A tryptophan in a glycine-rich loop, with a second tryptophan and a tyrosine directly after it, marks the binding site on this target, an SRPBCC family protein from Actinomycetes. Nearby helices add phenylalanines and other hydrophobic side chains. The starting design, a 93-residue minibinder, faced this surface mainly with its third and fourth helices. All structures and outcomes here were computed, and none has been tested experimentally.

Target sequence: MRKKLITEVSGVVAAPVDRVWRALLDDRPRYEMKTELGEHTVAYQGGWWYRGEWAVVADPEGTRVIHRVYDVAERLSWAVTLVNKFFHGFDEQTRRSFAEGLARIGERLGCAARLT

Starting binder: PSLEELKKKKKDVEEIGRKFREKFRATDDEEEQKKILEEFLEAIEPLLGPGLAEVLRGLAEDYAKPFGYEKAFERATSAVLDVIEEEIEEAEN

A model of the two together, with the target as the first chain:
Amino acid sequence: MRKKLITEVSGVVAAPVDRVWRALLDDRPRYEMKTELGEHTVAYQGGWWYRGEWAVVADPEGTRVIHRVYDVAERLSWAVTLVNKFFHGFDEQTRRSFAEGLARIGERLGCAARLT
Amino acid sequence: PSLEELKKKKKDVEEIGRKFREKFRATDDEEEQKKILEEFLEAIEPLLGPGLAEVLRGLAEDYAKPFGYEKAFERATSAVLDVIEEEIEEAEN
Repeated sequence: MRKKLITEVSGVVAAPVDRVWRALLDDRPRYEMKTELGEHTVAYQGGWWYRGEWAVVADPEGTRVIHRVYDVAERLSWAVTLVNKFFHGFDEQTRRSFAEGLARIGERLGCAARLT
Repeated sequence: PSLEELKKKKKDVEEIGRKFREKFRATDDEEEQKKILEEFLEAIEPLLGPGLAEVLRGLAEDYAKPFGYEKAFERATSAVLDVIEEEIEEAEN
């Protein structure tokens, strides 16, 4: 599968990997998507272009949470302007949404969570 | 397309945007919002042509899955207006 990275965000939750992982899985997407589950990784696949990947790994301060959003559709050059406008500000939106998710996880686990 | 035609297209998209924004704000039901997004995409298609309309539909429908139909609508509308505005700026220079 061809993947083009649109954005990547990460943060640290001051809790053990297994607890952060469980909390991440409980914080599910709004709508059902094809789900590919691995060892401390999960990918959510949309119907066309969207692929959201999540991973947790150990960090000296707890657990690092990594989120990557990919475009998996092939694009025609003539549509590039529309695509660029559609994704304008998406990095900032994703970063804000991710930070809110980390805060929810930190609150649920009773621990600190911060964006990196 | 002429500058006058681009400005009319922009105005038409703005009016479609206002109409559908009111529809989204009138309901919290996800199935209704899905239909509203589909209707919006059908309404905007003549202004974009079939190629760009197909791309916009794919972008918006997948965006809605993690972020919701109303946010997908807002982002799609903004993108179309930004494209038209860029074309207007090019025609003026």

Each variant was built on, and compared with, the parent sequence, meaning the leading design at that point. Replacements always refer to the binder.

## Variant 1: Tyr69→Trp

Tyr69→Trp left predicted binding essentially unchanged. The larger ring, on helix 4, rested against target Tyr31 as the tyrosine had, while binder Lys65 lost its backbone hydrogen bond to that residue. Either aromatic seemed acceptable here, and the parent sequence was kept.

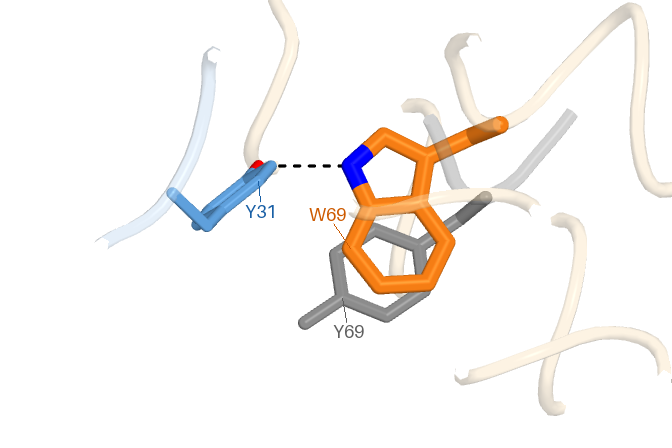
Tyr69→Trp beside target Tyr31, with the old side chain in gray, the new one in orange and target residues in blue. In every panel, a dashed line is a polar contact in that particular model; a bond that most other predictions lack is treated as absent in the text.

## Variant 2: Tyr63→Trp

With Tyr63→Trp, the modelled interaction got weaker. On helix 3, the tyrosine had lain against target Trp49, Phe86 and Phe90 and hydrogen-bonded to Gln93. The variant could not be placed reliably and was dropped. Tryptophan is bulkier and lacks the hydroxyl, so it may fit this aromatic cluster poorly.

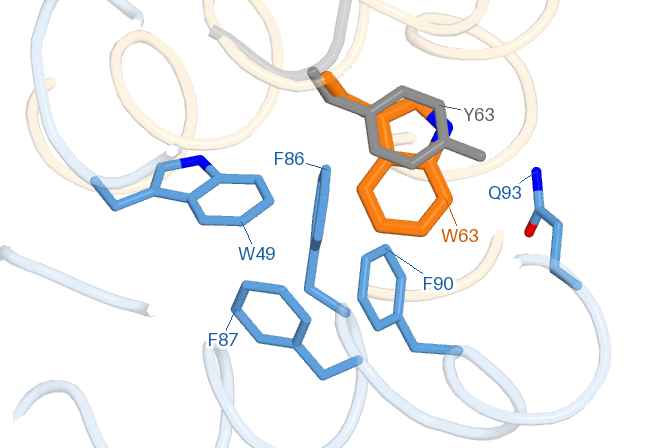
Tyr63→Trp with target Trp49, Phe86, Phe90 and Gln93.

## Variant 3: Val55→Ile/Glu86→Met

Val55→Ile/Glu86→Met was predicted to diminish binding. Val55, on helix 3, had nestled against target Trp78, Ala79 and Leu82, while Glu86, on helix 4, had formed a salt bridge with target Lys85. No dependable arrangement emerged, leaving crowding at 55 and the missing charge at 86 as possible causes. Neither replacement was kept.

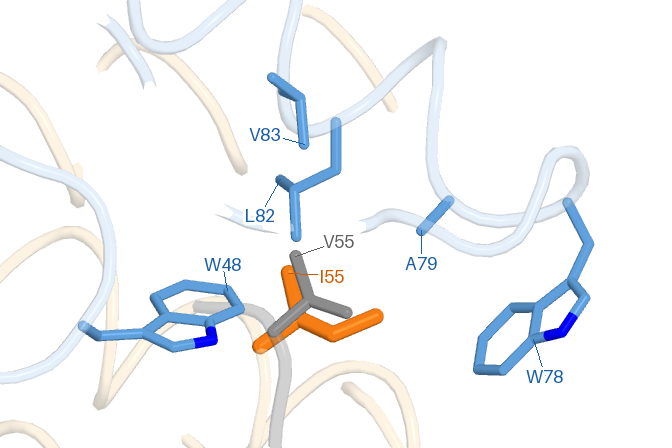
Val55→Ile near target Trp78, Ala79 and Leu82.

## Variant 4: Glu86→Leu

On its own, Glu86→Leu made little difference to the modelled interaction. Leucine gave up the salt bridge but still lay along target Lys85, whose long side chain offers nonpolar surface. The charge pair thus looked dispensable, which casts some suspicion on Ile55 in the previous variant. The parent sequence stood.

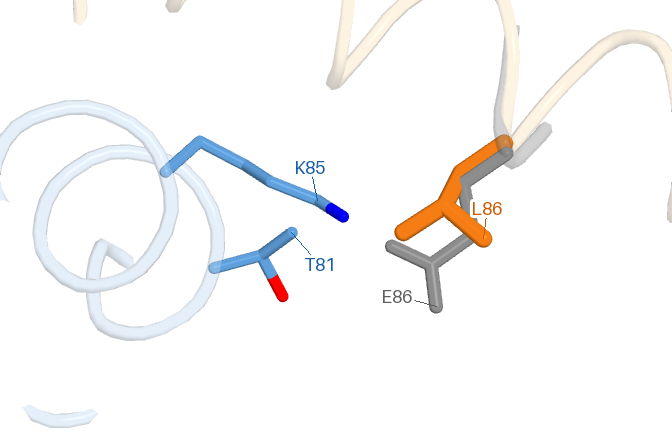
Glu86→Leu beside target Thr81 and Lys85.

## Variant 5: Ala60→Val/Phe67→Glu

Predicted binding held steady with Ala60→Val/Phe67→Glu. Both positions are on helix 3. Residue 60 only grazed target Phe86 before and after, while residue 67 exchanged a ring contact with target Phe90 for a hydrogen bond to Ser97. The polar contact may have offset the lost hydrophobic one. The pair was not adopted.

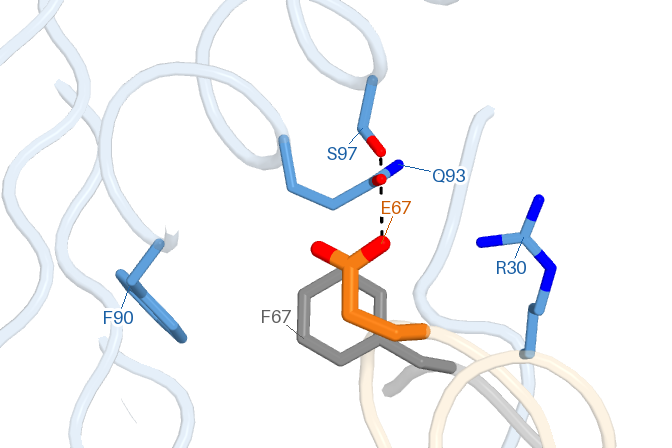
Phe67→Glu with target Phe90, Gln93 and Ser97.

## Variant 6: Lys65→Arg/Ala79→Val

The modelled interaction weakened with Lys65→Arg/Ala79→Val. Lys65, on helix 3, had touched target Met33 and shared a backbone hydrogen bond with Tyr31. Ala79, on helix 4, had sat against target Lys85 and Phe86. A branched side chain might crowd that spot, but the variant's position was uncertain and the two effects could not be separated. Both were discarded.

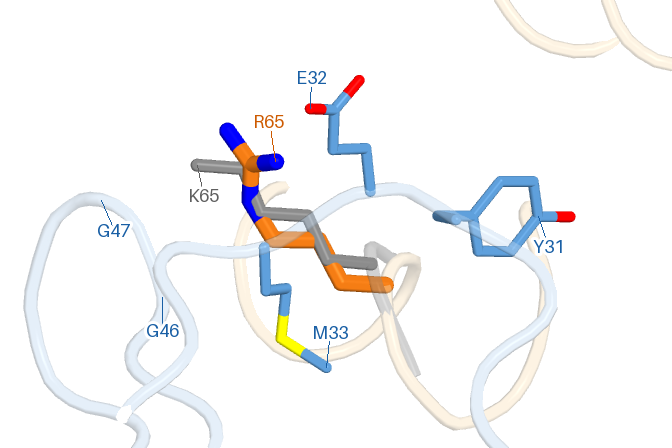
Lys65→Arg near target Tyr31, Glu32 and Met33.

## Variant 7: Asp62→Val/Phe67→Met

Asp62→Val/Phe67→Met was predicted to diminish binding sharply. Asp62, on helix 3, had tucked into the target's tryptophan loop, hydrogen-bonding to the backbone of Gly47, Trp48, Trp49 and Tyr50. Valine's side chain cannot make such bonds. No trustworthy complex resulted, and the parent sequence remained. Since Phe67's contact with target Phe90 had already seemed replaceable, losing the aspartate was the likelier cause.

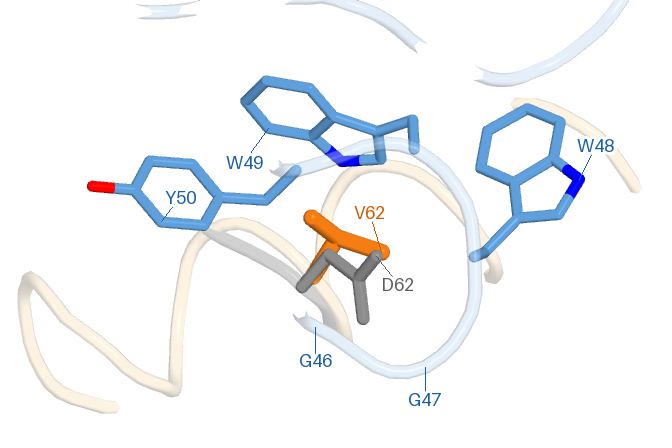
Asp62→Val, laid onto the earlier design's pose, with target Gly46 through Tyr50.

## Variant 8: Leu56→Trp/Phe67→Asp

For Leu56→Trp/Phe67→Asp, the modelled interaction got much weaker. Leu56, on helix 3, had met target Leu82, and Phe67 had met target Phe90. The variant lacked a convincing placement and was set aside. Tryptophan may be too large at 56, although the shorter aspartate at 67 need not behave as glutamate did.

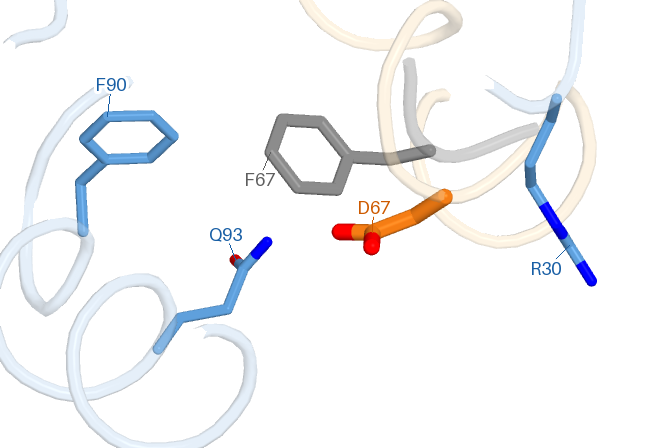
Phe67→Asp, laid onto the earlier design's pose, with target Arg30, Phe90 and Gln93.

## Variant 9: Gly51→Glu/Lys65→Gln

Gly51→Glu/Lys65→Gln was predicted to boost binding. On helix 3, Gly51 had hardly reached target Trp78, whereas glutamate laid a side chain against it. Gln65 stayed beside target Met33 and hydrogen-bonded to the backbone of Glu32, replacing the earlier bond to Tyr31.

Elsewhere, binder Leu52, Leu59 and Tyr69 lost touch with target Leu82, Trp48 and Tyr31, respectively. The new contacts apparently outweighed these losses, though neither replacement can be credited alone. This variant became the parent sequence.

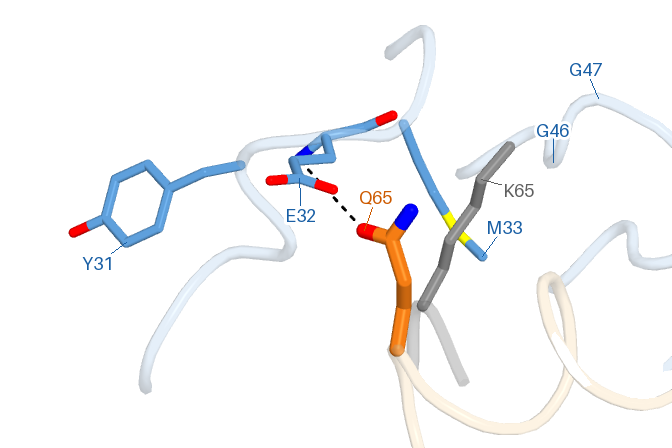
Lys65→Gln with target Tyr31, Glu32 and Met33.

## Variant 10: Leu59→Gln

Leu59→Gln made the modelled interaction weaker. The leucine, on helix 3, had sat among target Val83, Phe86 and Phe87. Glutamine kept the backbone hydrogen bond to target Trp49, leaned on that residue and added a hydrogen bond to target Arg75, but lost Phe87. The extra bond probably did not repay putting an amide in hydrophobic surroundings. Leucine stayed.

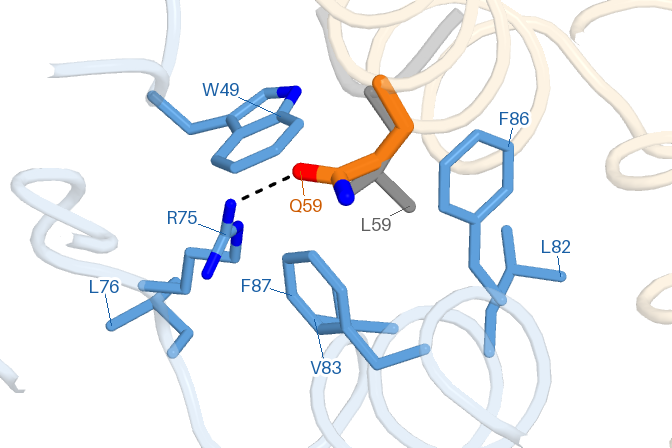
Leu59→Gln among target Trp49, Arg75, Val83, Phe86 and Phe87.

## Variant 11: Arg75→Trp

A large drop in predicted binding followed Arg75→Trp. From helix 4, the binder's arginine had lain against target Phe86 and hydrogen-bonded to Gln93 and the backbone of Phe86 and His88. Tryptophan cannot reproduce that spread of hydrogen-bond donors, which may be why the variant found no reliable position. It was dropped.

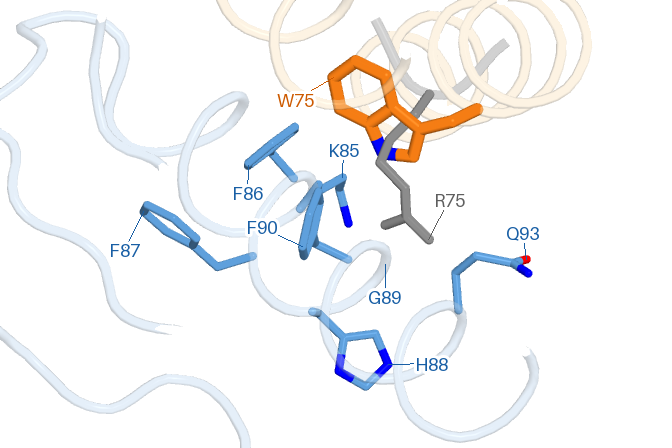
Arg75→Trp near target Phe86, His88 and Gln93.

## Variant 12: Asp62→Met

Asp62→Met greatly weakened the modelled interaction. The aspartate's hydrogen bonds to the target backbone from Gly47 to Tyr50 were at stake, this time with no accompanying change, and the resulting complex was too uncertain to interpret. Despite its aromatic side chains, the loop appears to need a compact polar partner for its backbone. Aspartate was retained.

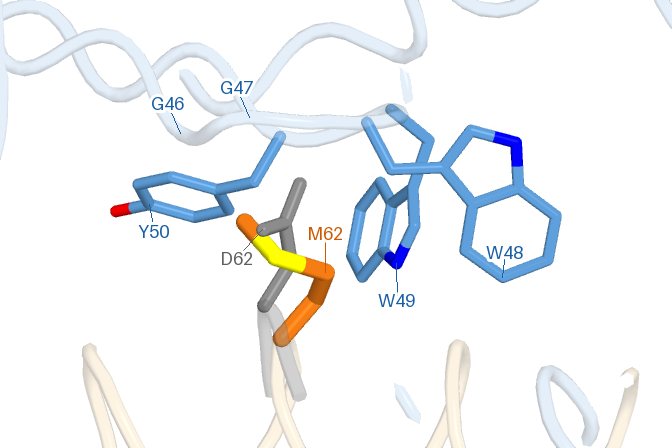
Asp62→Met against target Gly46 through Tyr50.

## Variant 13: Pro66→Val

With Pro66→Val, the modelled interaction got much stronger. Both side chains touched target Tyr50, so the local contact alone does not explain the gain. Along helix 3, however, Leu52 regained target Leu82, Arg57 met target Trp48, and Gly58 made a backbone hydrogen bond to target Trp49.

Proline lacks the backbone NH that helices use for hydrogen bonding, so replacing it may have let the helix settle more closely onto the target. Val66 joined Glu51 and Gln65 in the parent sequence.

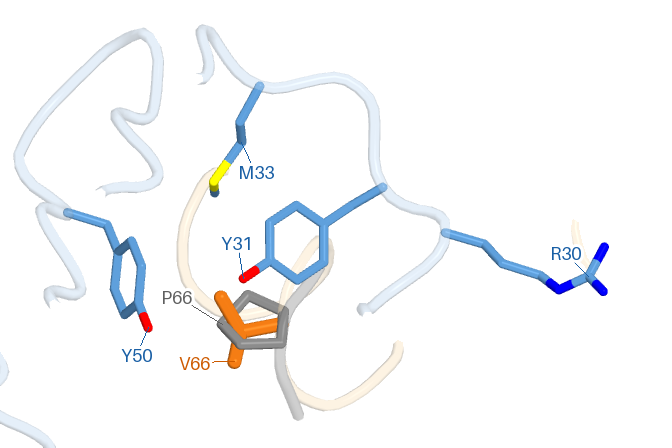
Pro66→Val with target Tyr31, Met33 and Tyr50.

## Variant 14: Gly58→Met/Leu59→Phe

Gly58→Met/Leu59→Phe was predicted to diminish binding substantially. Met58 touched target Trp48 but lost the glycine's backbone hydrogen bond to Trp49. Phe59 kept the leucine's contacts and also leaned on target Trp49.

Binder Glu54 and Arg57 came away from target Trp48, and Tyr63 lost its hydrogen bond to target Gln93, although Phe67 reached target Thr94 and Ser97. The combined bulk may have shifted helix 3 out of its close fit. Neither change was kept.

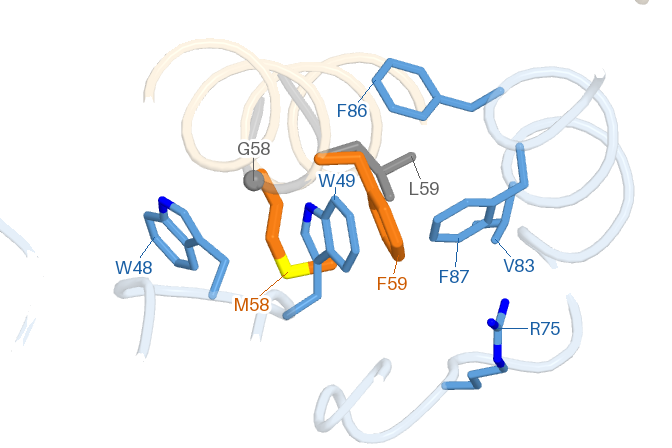
Gly58→Met/Leu59→Phe with target Trp48, Trp49, Val83, Phe86 and Phe87.

## Variant 15: Glu61→Asp/Val83→Ala

The modelled interaction was far weaker with Glu61→Asp/Val83→Ala. On helix 3, the shorter Asp61 lost glutamate's hydrogen bond to target Trp48. On helix 4, Ala83 scarcely reached target Thr81 and Lys85, where valine had fitted against both and Leu82. Binder Leu52, Glu54 and Val55 also lost contacts. Either shortening could have loosened the interface, and the parent sequence stood.

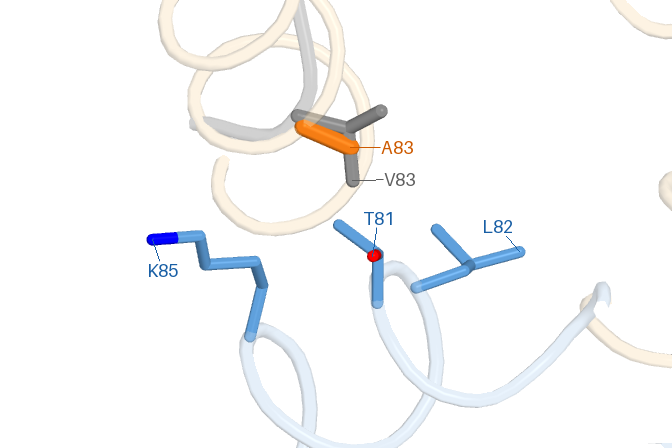
Val83→Ala facing target Thr81, Leu82 and Lys85.

## Variant 16: Ala79→Asp

Predicted binding fell steeply with Ala79→Asp. Aspartate still touched target Lys85 and Phe86 and even added a hydrogen bond to the Phe86 backbone. Binder Val55 gained target Leu82, but Leu52 lost it, and binder Val83 lost target Thr81. A larger, charged group in this close contact may be costly to bury and may displace its neighbours. Alanine stayed.

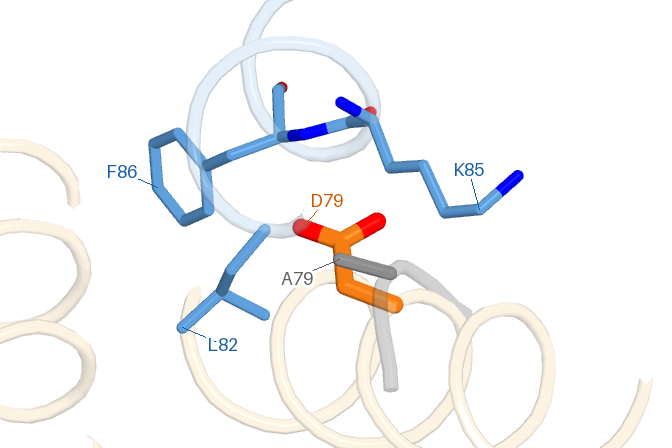
Ala79→Asp with target Leu82, Lys85 and Phe86.

## Variant 17: Asp62→Met

Asp62→Met, now on the parent sequence carrying Val66, was again predicted to diminish binding severely. As before, the variant could not be positioned with confidence and was discarded. Whatever Val66 contributed, it apparently could not make up for the aspartate's bonds to the target's loop backbone.

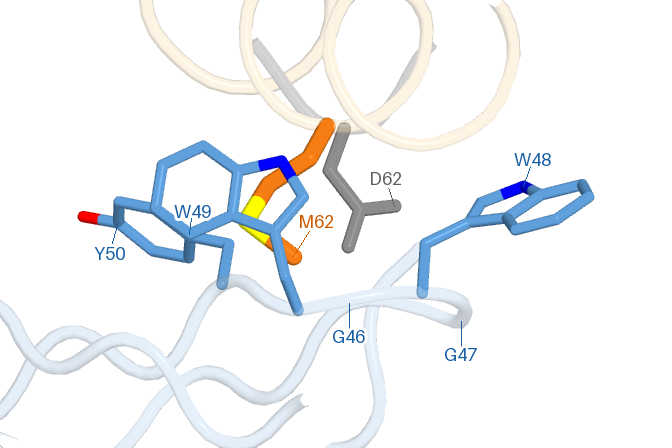
Asp62→Met, laid onto the earlier design's pose, with target Gly46 through Tyr50.

## Variant 18: Glu51→Asp/Arg75→Ile

Glu51→Asp/Arg75→Ile left the modelled interaction much weaker. Asp51 preserved the contact with target Trp78. Ile75 rested against target Lys85 and Phe86 but made none of the arginine's hydrogen bonds, and binder Glu86 lost its salt bridge.

Gains elsewhere, including a salt bridge from binder Lys34 to target Glu32, did not compensate. Given the earlier tryptophan result, the missing arginine was the likelier cause, though it was not isolated here. The parent sequence was kept.

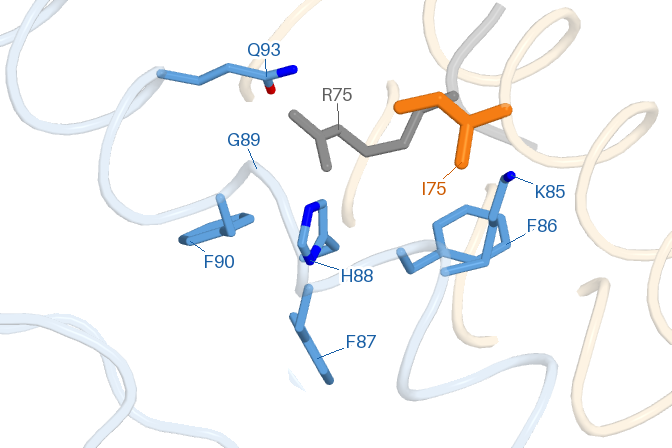
Arg75→Ile with target Lys85, Phe86, His88 and Gln93.

## The resulting design

The best design overall came from variant 13 and carried Gly51→Glu/Lys65→Gln/Pro66→Val. Its interface was modelled with confidence, and its predicted binding was far stronger than that of the starting design.

Final binder: PSLEELKKKKKDVEEIGRKFREKFRATDDEEEQKKILEEFLEAIEPLLGPELAEVLRGLAEDYAQVFGYEKAFERATSAVLDVIEEEIEEAEN

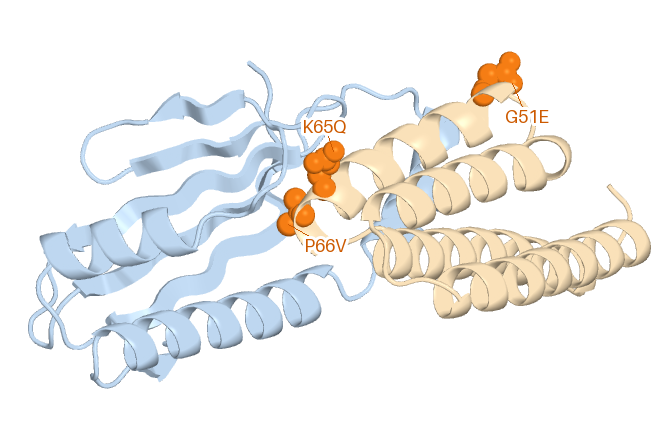
The whole final complex, with the target in pale blue, the binder in pale orange and side chains that differ from the start as orange spheres.

## What the target wants

The predictions favor polar anchors on the target's backbone: binder Asp62 in the Gly47–Tyr50 loop, and binder Arg75 at target Phe86 and His88. Every variant with a hydrophobic residue at either position was predicted to bind far more weakly.

Between these anchors, they favor binder Leu59 against target Val83, Phe86 and Phe87, binder Tyr63 against target Phe86, Phe90 and Gln93, and a small, uncharged binder Ala79. Valine was strongly preferred to proline at 66, and Glu51 and Gln65 were favored as a pair. Evidence from paired replacements only also supports keeping Val55, Leu56, Gly58, Glu61 and Val83. Positions 60, 67, 69 and 86 tolerated some change without gain.

The predictions argue against adding bulk where helix 3 lies close to the target, and against polar side chains at binder positions 59 and 79, even when they bring a new hydrogen bond.